# Changing a two-helix minibinder against an archaeal DUF211 protein

The starting design is a 78-residue minibinder that lays two helices against its target, a DUF211 domain-containing protein from Archaea. Nothing here is measured in a lab: structures and outcomes alike are computed predictions.

Target: MGNIKKLVLDVLKPHTPVIIEMAEMLSDIKRVSGVSIFLTEVDQDTEKVKVVIEGNNLKYDKVLEVIRKCGGAVHSVDAVFAGETIVHEVETPQDK

Starting design: SNEEEELKRELIRLIRRLQRERRRLEEVKRKKREGGGGDEEEEEEAEELEREIEELQEEVQEAFQEYLEARRRRRRQQ

In silico complex, binder last:
């Protein structure tokens, strides 16, 4: 269980700055191989962005820490993708 | 580097444009809800904006990847 390879996050942030700073800091995380940020809503005082983070053995607490340092707040975790093979299917006896 | 700085400036311009277009789309959608719908001109405006935003979003994603890749190359050379 649990090599996280991709996170899809819904993030609320102020208009300025810093979508680019968030992308920079997320991309600098060693375990991260790709960052995509999609602007999904613009309100008078805030923006919602969808943040997609790809990598190997991602640590949610580290990602959250970086987002908070950039002024963002994670509103929801929309998806988590883990990449390990489920071993118990391989061991299922033939004579079930 | 000059390439990285130029890519960042282009990315900033594209993001600001995307923010403006999304703000305009939200305003058009708000008017449709308040007006009860059925205004053909408002529906056409919303559809055109959505198409423009989709194209612009693709440009932003390409610029993001180019900038972040250039930034990663600089960090590796340090």
């Amino acid at each position: 269980m649990g090599n996280i390879k991709k996170l899809v996050l819904d993030v609320l942030k102020p208009h300025t700055p810093v979508i680019i700073e968030m992308a920079e800091m997320l991309s600098d995380i060693k375990r991260v191989s790709g960052v995509s940020i999609f602007l999904t809503e613009v309100d008078q005082d805030t923006e919602k962005v969808k943040v997609v983070i790809e990598g190997n053995n991602l640590k949610y607490d580290k990602v959250l820490e970086v987002i908070r340092k950039c002024g963002g707040a994670v509103h929801s975790v929309d998806a988590v993708f883990a990449g390990e093979t489920i071993v118990h299917e391989v061991e299922t006896p033939q004579d079930k | 580097s000059n390439e990285e700085e130029e890519l960042k400036r282009e990315l900033i311009r594209l993001i600001r444009r995307l923010q403006r277009e999304r703000r305009r789309l939200e305003e058009v959608k708000r008017k449709k809800r308040e007006g009860g719908g059925g205004d053909e001109e408002e529906e056409e405006e919303a559809e055109e904006l959505e198409r423009e935003i989709e194209e612009l979003q693709e440009e932003v994603q390409e610029a993001f990847q180019e900038y972040l890749e250039a930034r990663r190359r600089r960090r590796r050379q340090q």

The target offers a helix, carrying Ile19, Ile20, Ala23, Glu24 and Asp28, beside a strand that includes Ile37, Phe38 and Leu39. The binder's first helix runs from target Ile20 toward Leu39 and Val42, and its second from Phe38 toward Asp28. Each variant is built on the working design, the best so far, and compared with it.

## R23K

Binder Arg23, in the first helix, grazes target His15 and Val42. Is the R23K variant predicted to bind less well than the starting design?

No, about as well, so the change is dropped. Lysine makes no steady contact, but there seems to be little to lose.

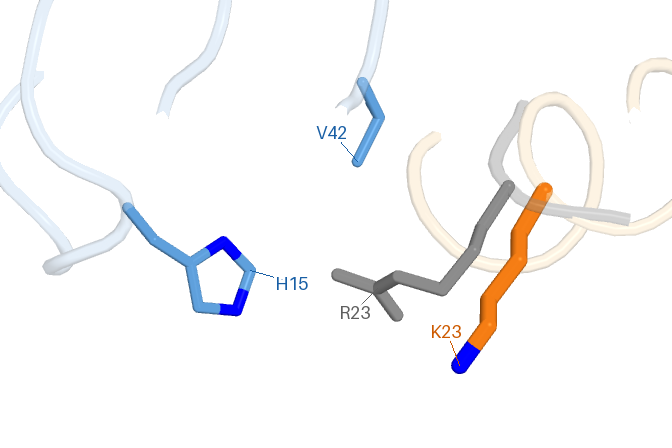
R23K near target His15 and Val42, with the old side chain gray, the new one orange and target residues blue. Only one of the repeated predictions is pictured each time, with dashes for its possible hydrogen bonds; the text goes by what most predictions agree on, which may be fewer bonds.

## E26R, Y67H and R73E

Binder Glu26, in the first helix, brushes target Glu41 and Val42. In the second, Tyr67 packs against and hydrogen-bonds to target Glu24, while Arg73 has no steady partner. Would this variant lose grip?

No, its predicted grip tightens, and it becomes the working design. Arg26 hydrogen-bonds to the backbone of target Val42 and forms a salt bridge with Asp43. His67 keeps the bond to Glu24, and Glu73 stays unengaged. Replacing an acid with a base beside an acidic patch is a plausible cause, though the three changes share the result.

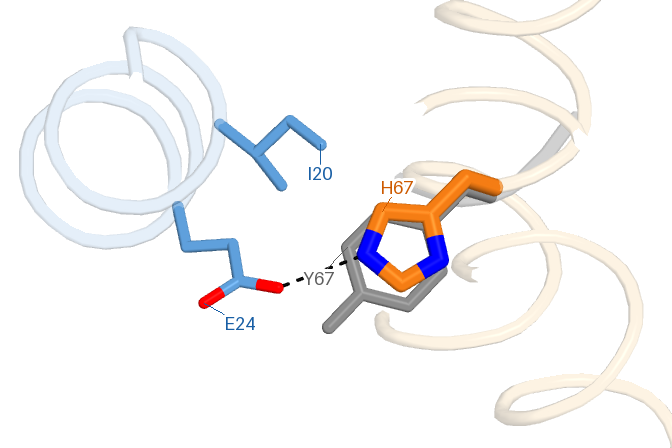
Y67H with target Ile20 and Glu24.

## F64M

Binder Phe64, in the second helix, rests on target Ala23 and Ile37. Does F64M give tighter, looser or unchanged binding?

Tighter, by prediction, and Met64 is carried forward. It packs against target Ile19 and Ile37. A flexible hydrophobic chain may fit between the target's helix and strand better than a rigid ring.

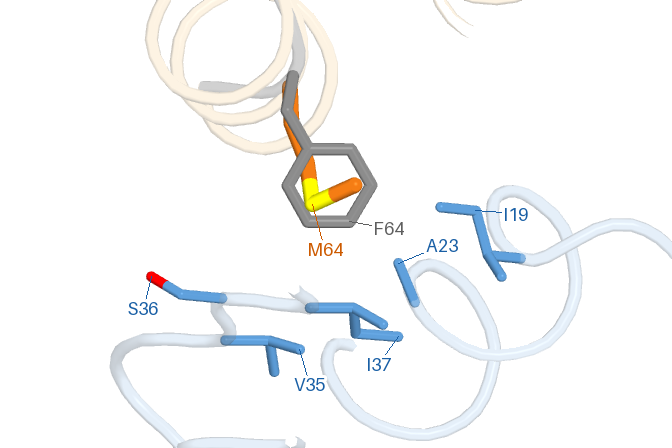
F64M among target Ile19, Ala23, Val35, Ser36 and Ile37.

## L18G

Binder Leu18, in the first helix, packs against target Leu39. Is L18G harmful or helpful to the complex?

Very harmful in the model, and it is rejected. Glycine scarcely reaches Leu39, and binder Met64 shifts from target Ile37 to Ile20. The likely costs are lost hydrophobic packing and a less stable helix, since glycine makes the backbone flexible.

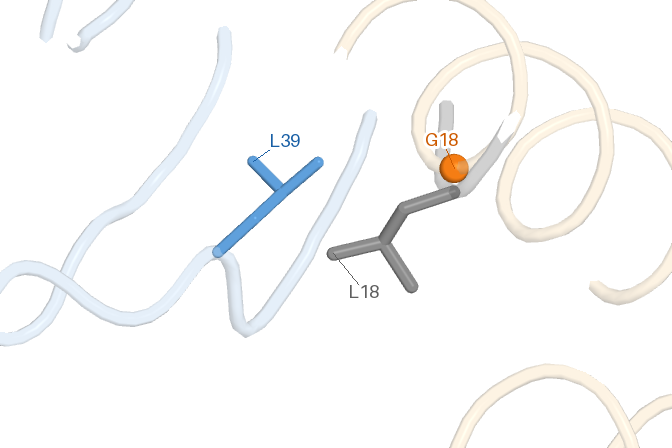
L18G beside target Leu39.

## R75K

Binder Arg75, late in the second helix, packs against target Asp28 and forms a salt bridge with it. Does R75K hurt binding?

No, predicted binding is essentially unchanged, and Arg75 stays. Lysine still touches Asp28 without the bridge, suggesting that this pairing is dispensable, at least while a positive charge remains.

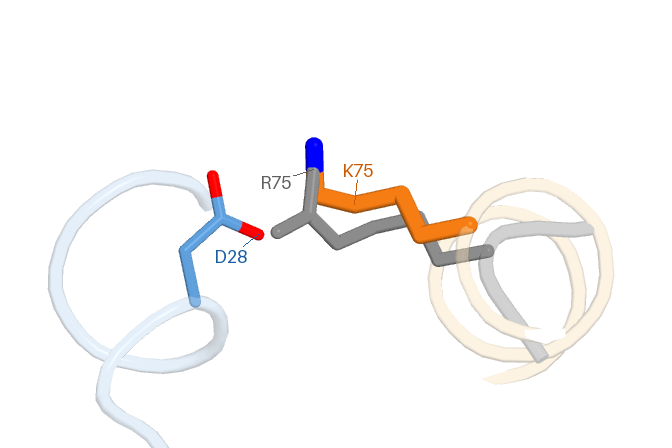
R75K beside target Asp28.

## Q61N

Binder Gln61, in the second helix, hydrogen-bonds to the backbone of target Ile37 and leans on Phe38. Does the Q61N variant bind less well?

No, it is expected to bind about as well, and Gln61 remains. The shorter amide bonds to target Ser36 instead, perhaps making up for the lost contacts.

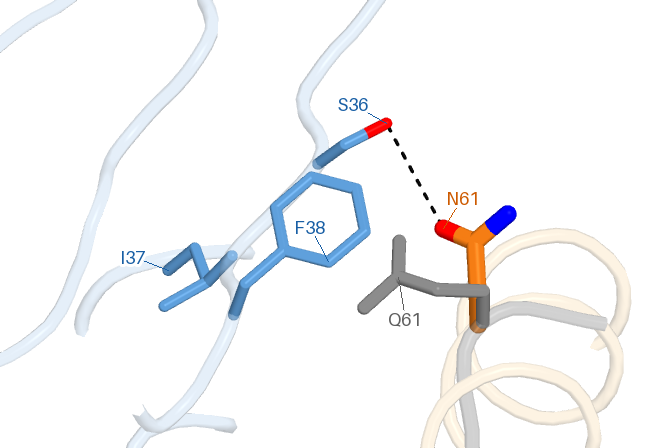
Q61N with target Ser36, Ile37 and Phe38.

## K8E

Binder Lys8, early in the first helix, lies against target Ile20 and forms a salt bridge with Glu24. Would K8E loosen the grip?

Yes, the predicted grip is far weaker, and the change is discarded. The model finds no reliable placement for the binder, so new contacts cannot be read. Glutamate probably turns attraction to Glu24 into repulsion.

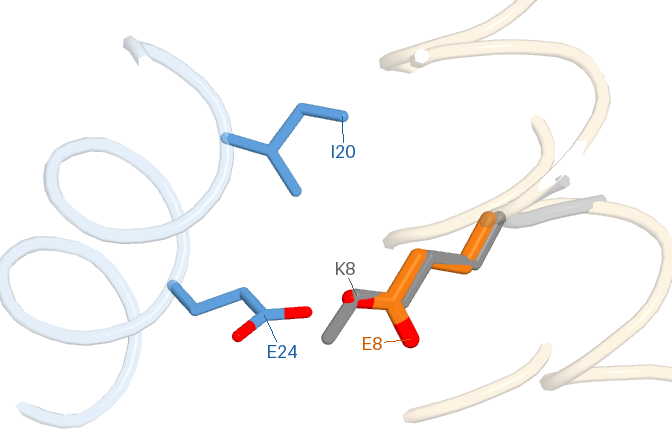
K8E, laid onto the earlier design's pose, with target Ile20 and Glu24.

## K29R

Binder Lys29, in the first helix, has no lasting target contact. Is binding tighter, looser or the same with K29R?

About the same, as computed, so Lys29 stays. Arginine keeps the charge and likewise finds no partner.

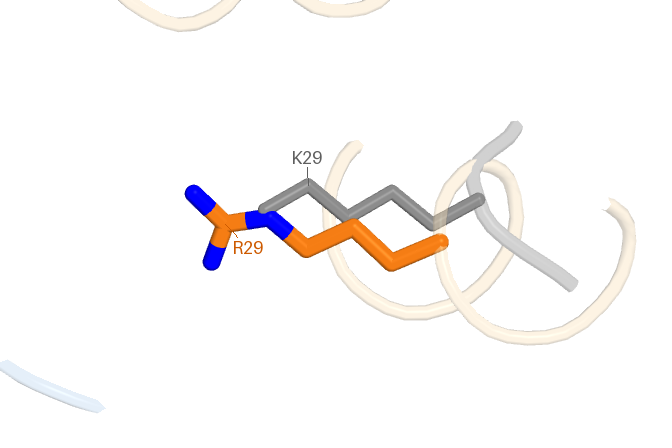
K29R, with no target residue close enough to draw.

## R23E, Q61N and R75P

In the working design, binder Arg23 packs against target Val42, Gln61 engages Ile37 and Phe38, and Arg75 pairs with Asp28. Do these changes harm or help the complex?

They are predicted to harm it and are rejected. Glu23 still touches Val42, Asn61 keeps only the Phe38 packing, and Pro75 loses Asp28. Q61N alone is neutral, so suspicion falls on a helix-breaking proline or added negative charge near an acidic target, though neither is isolated.

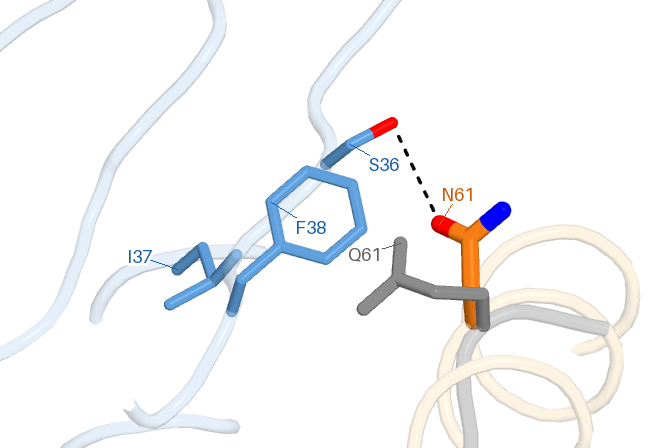
Q61N, one of this variant's changes, with target Ser36, Ile37 and Phe38.

## R22A

Binder Arg22, in the first helix, hydrogen-bonds to the backbone of target Leu39 and Thr40 and packs against both and Val42. Does R22A hurt binding?

No, modelled binding barely moves, and Arg22 is retained. Alanine keeps only the Val42 contact. The contacts do not explain why losing so much costs so little.

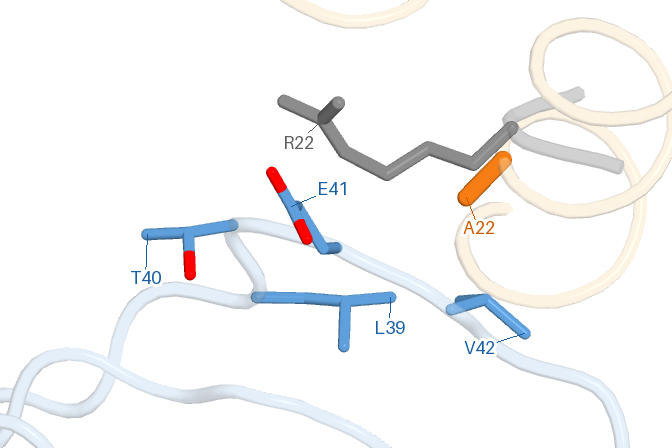
R22A with target Leu39, Thr40, Glu41 and Val42.

## L11T

Binder Leu11, in the first helix, packs against target Ile20. Does the L11T variant bind less well?

No, it is predicted to bind better and becomes the working design. Threonine still touches Ile20. Binder Met64 moves from target Ile37 to Ile20, Lys8 packs against Glu24, and Gln19 against Leu39. A smaller residue may let its neighbours settle, but similar shifts occur in variants that gain nothing, so the cause is uncertain.

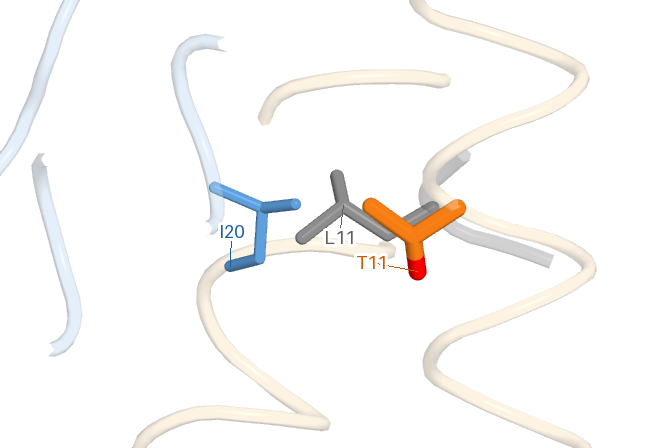
L11T beside target Ile20.

## Q61H, M64F and L68F

In the binder's second helix, Gln61 engages target Ile37 and Phe38, Met64 covers Ile19 and Ile20, and Leu68 covers Ile20, Ala23 and Glu24. Would this variant lose grip?

Yes, its computed grip loosens, and it is dropped. Both phenylalanines keep their predecessors' partners, with Phe64 adding Ala23. However, His61 lacks the backbone bond to Ile37, and binder Gln65 loses its bond to the Val35 backbone. Three rings may crowd this face. M64F also reverses an earlier gain, but no single change can be blamed.

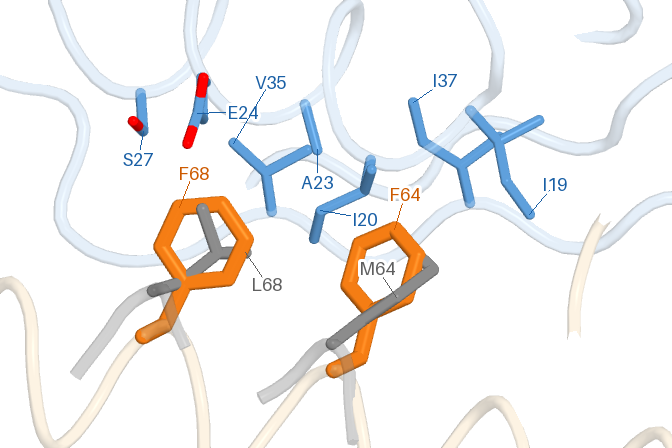
L68F and M64F with target Ile19, Ile20, Ala23, Glu24, Ser27, Val35 and Ile37.

## H67Y

Binder His67 packs against target Ile20 and Glu24 and hydrogen-bonds to Glu24. Does restoring tyrosine make binding tighter, looser or the same?

The same, near enough, in the prediction, and His67 stays. Tyrosine makes the same contacts, so either polar ring seems to serve. This hints that Y67H contributed little to the earlier gain.

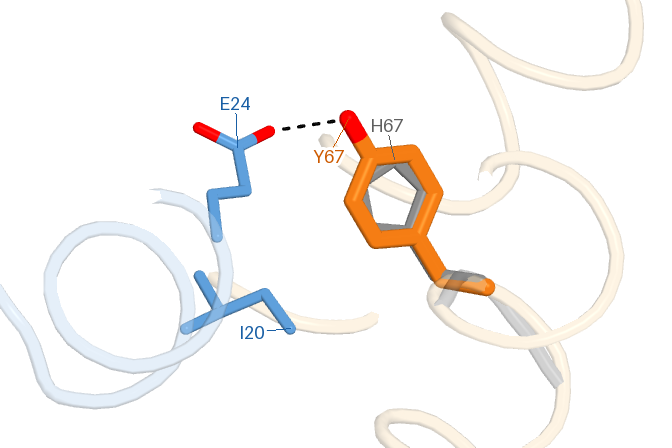
H67Y with target Ile20 and Glu24.

## L7V

Binder Leu7, in the first helix, makes no steady contact with the target. Is L7V harmful or helpful?

Neither: it is modelled as roughly neutral and is not kept. Valine also stays off the target, which probably explains the indifference.

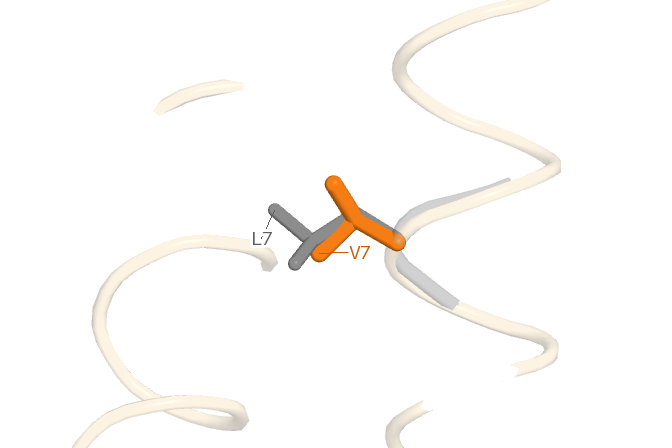
L7V, with no target residue near enough to show.

## E34A

Binder Glu34, at the end of the first helix, has no regular target partner. Does E34A hurt binding?

No, expected binding is essentially unchanged, and Glu34 remains. Alanine has no partner either, and the charge is presumably too remote to matter.

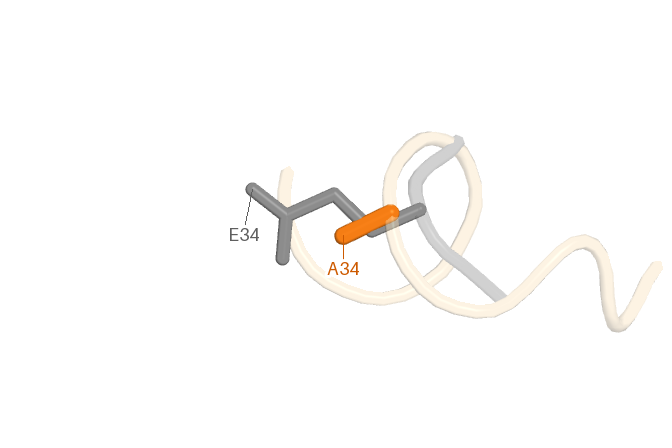
E34A, with no target residue within drawing range.

## Q57E

Binder Gln57, in the second helix, now only skims target Phe38 and Leu39. Does the Q57E variant bind less well?

No, about equally well by prediction, so Gln57 stays. Glutamate just brushes Leu39, and its charge is probably tolerated because the contact is so marginal.

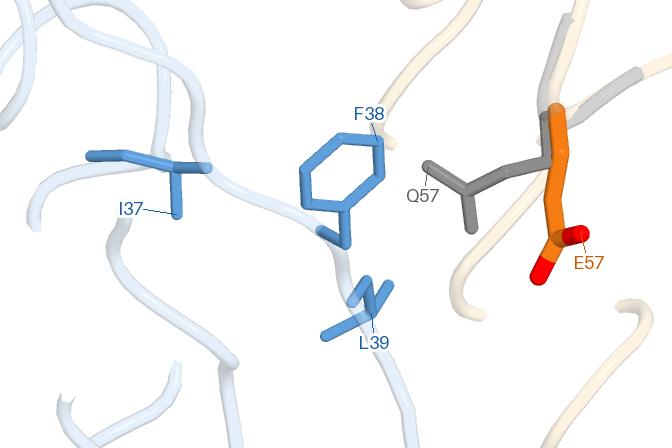
Q57E near target Ile37, Phe38 and Leu39.

## R72A

Binder Arg72, in the second helix, hydrogen-bonds to the backbone of target Ser33. Would R72A loosen the grip?

No, the modelled grip stays about the same, and the change is set aside. Alanine loses the contact, and binder Gln65 loses its bond to target Val35. Such bonds may add little where water can replace them.

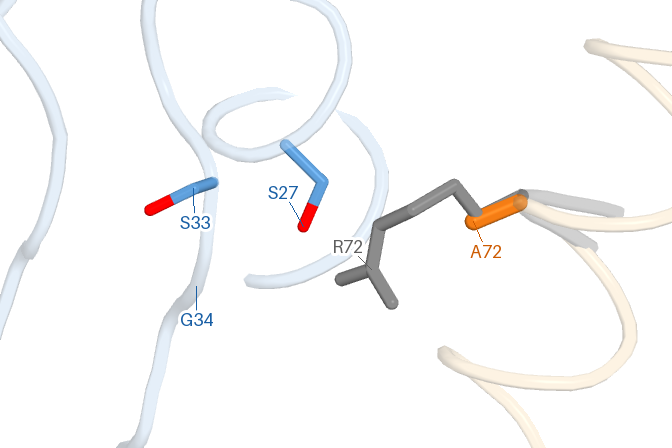
R72A near target Ser27, Ser33 and Gly34.

## I12L

Binder Ile12, in the first helix, packs against target Ile20. Does I12L give tighter, looser or unchanged binding?

Essentially unchanged, as predicted, so Ile12 stays. Leucine touches target Val18 as well as Ile20, and either hydrophobic shape seems adequate.

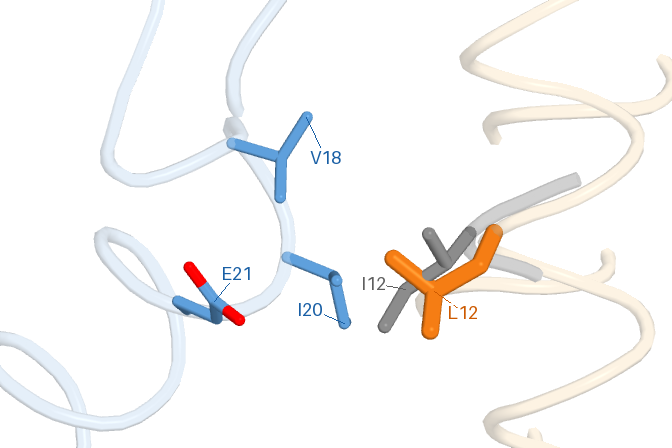
I12L with target Val18, Ile20 and Glu21.

## What this target wants from a binder

The best design carries L11T, E26R, F64M, Y67H and R73E. Its interface is modelled with confidence, and its predicted binding is far better than the start's.

Final design: SNEEEELKRETIRLIRRLQRERRRLREVKRKKREGGGGDEEEEEEAEELEREIEELQEEVQEAMQEHLEARRERRRQQ

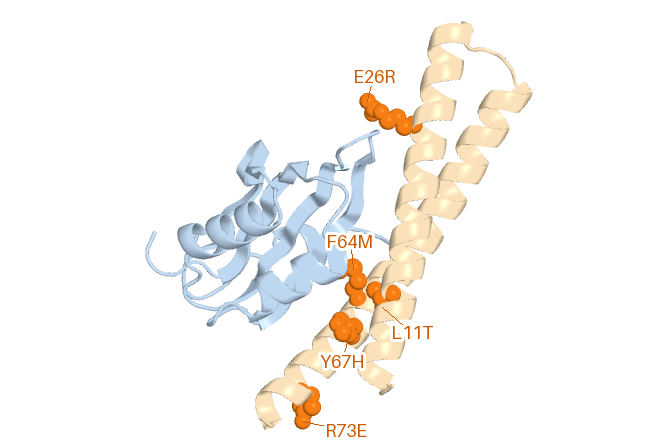
The final complex, with the target pale blue, the binder pale orange and side chains that differ from the start as orange spheres.

The predictions favor nonpolar packing on target Ile19, Ile20 and Leu39. Binder Leu18 covers Leu39, while Ile15, Leu68 and position 12, as isoleucine or leucine, gather around Ile20. There, methionine is preferred to phenylalanine at binder position 64, and threonine to leucine at 11.

They also favor positive charge facing the target's acids. Binder Lys8 against Glu24 has the strongest support. Arg26 pairs with Asp43 and Arg71 with Glu24 and Asp28, though neither is tested alone. Histidine or tyrosine at 67 can bond to Glu24. The backbone bonds from binder Arg22, Gln61 and Arg72 each appear dispensable, as does the Arg75 salt bridge.

The predictions argue against an acid at binder position 8 and glycine at 18. Less firmly, because they come with other changes, they discourage proline at 75, an acid at 23, and rings together at 61, 64 and 68.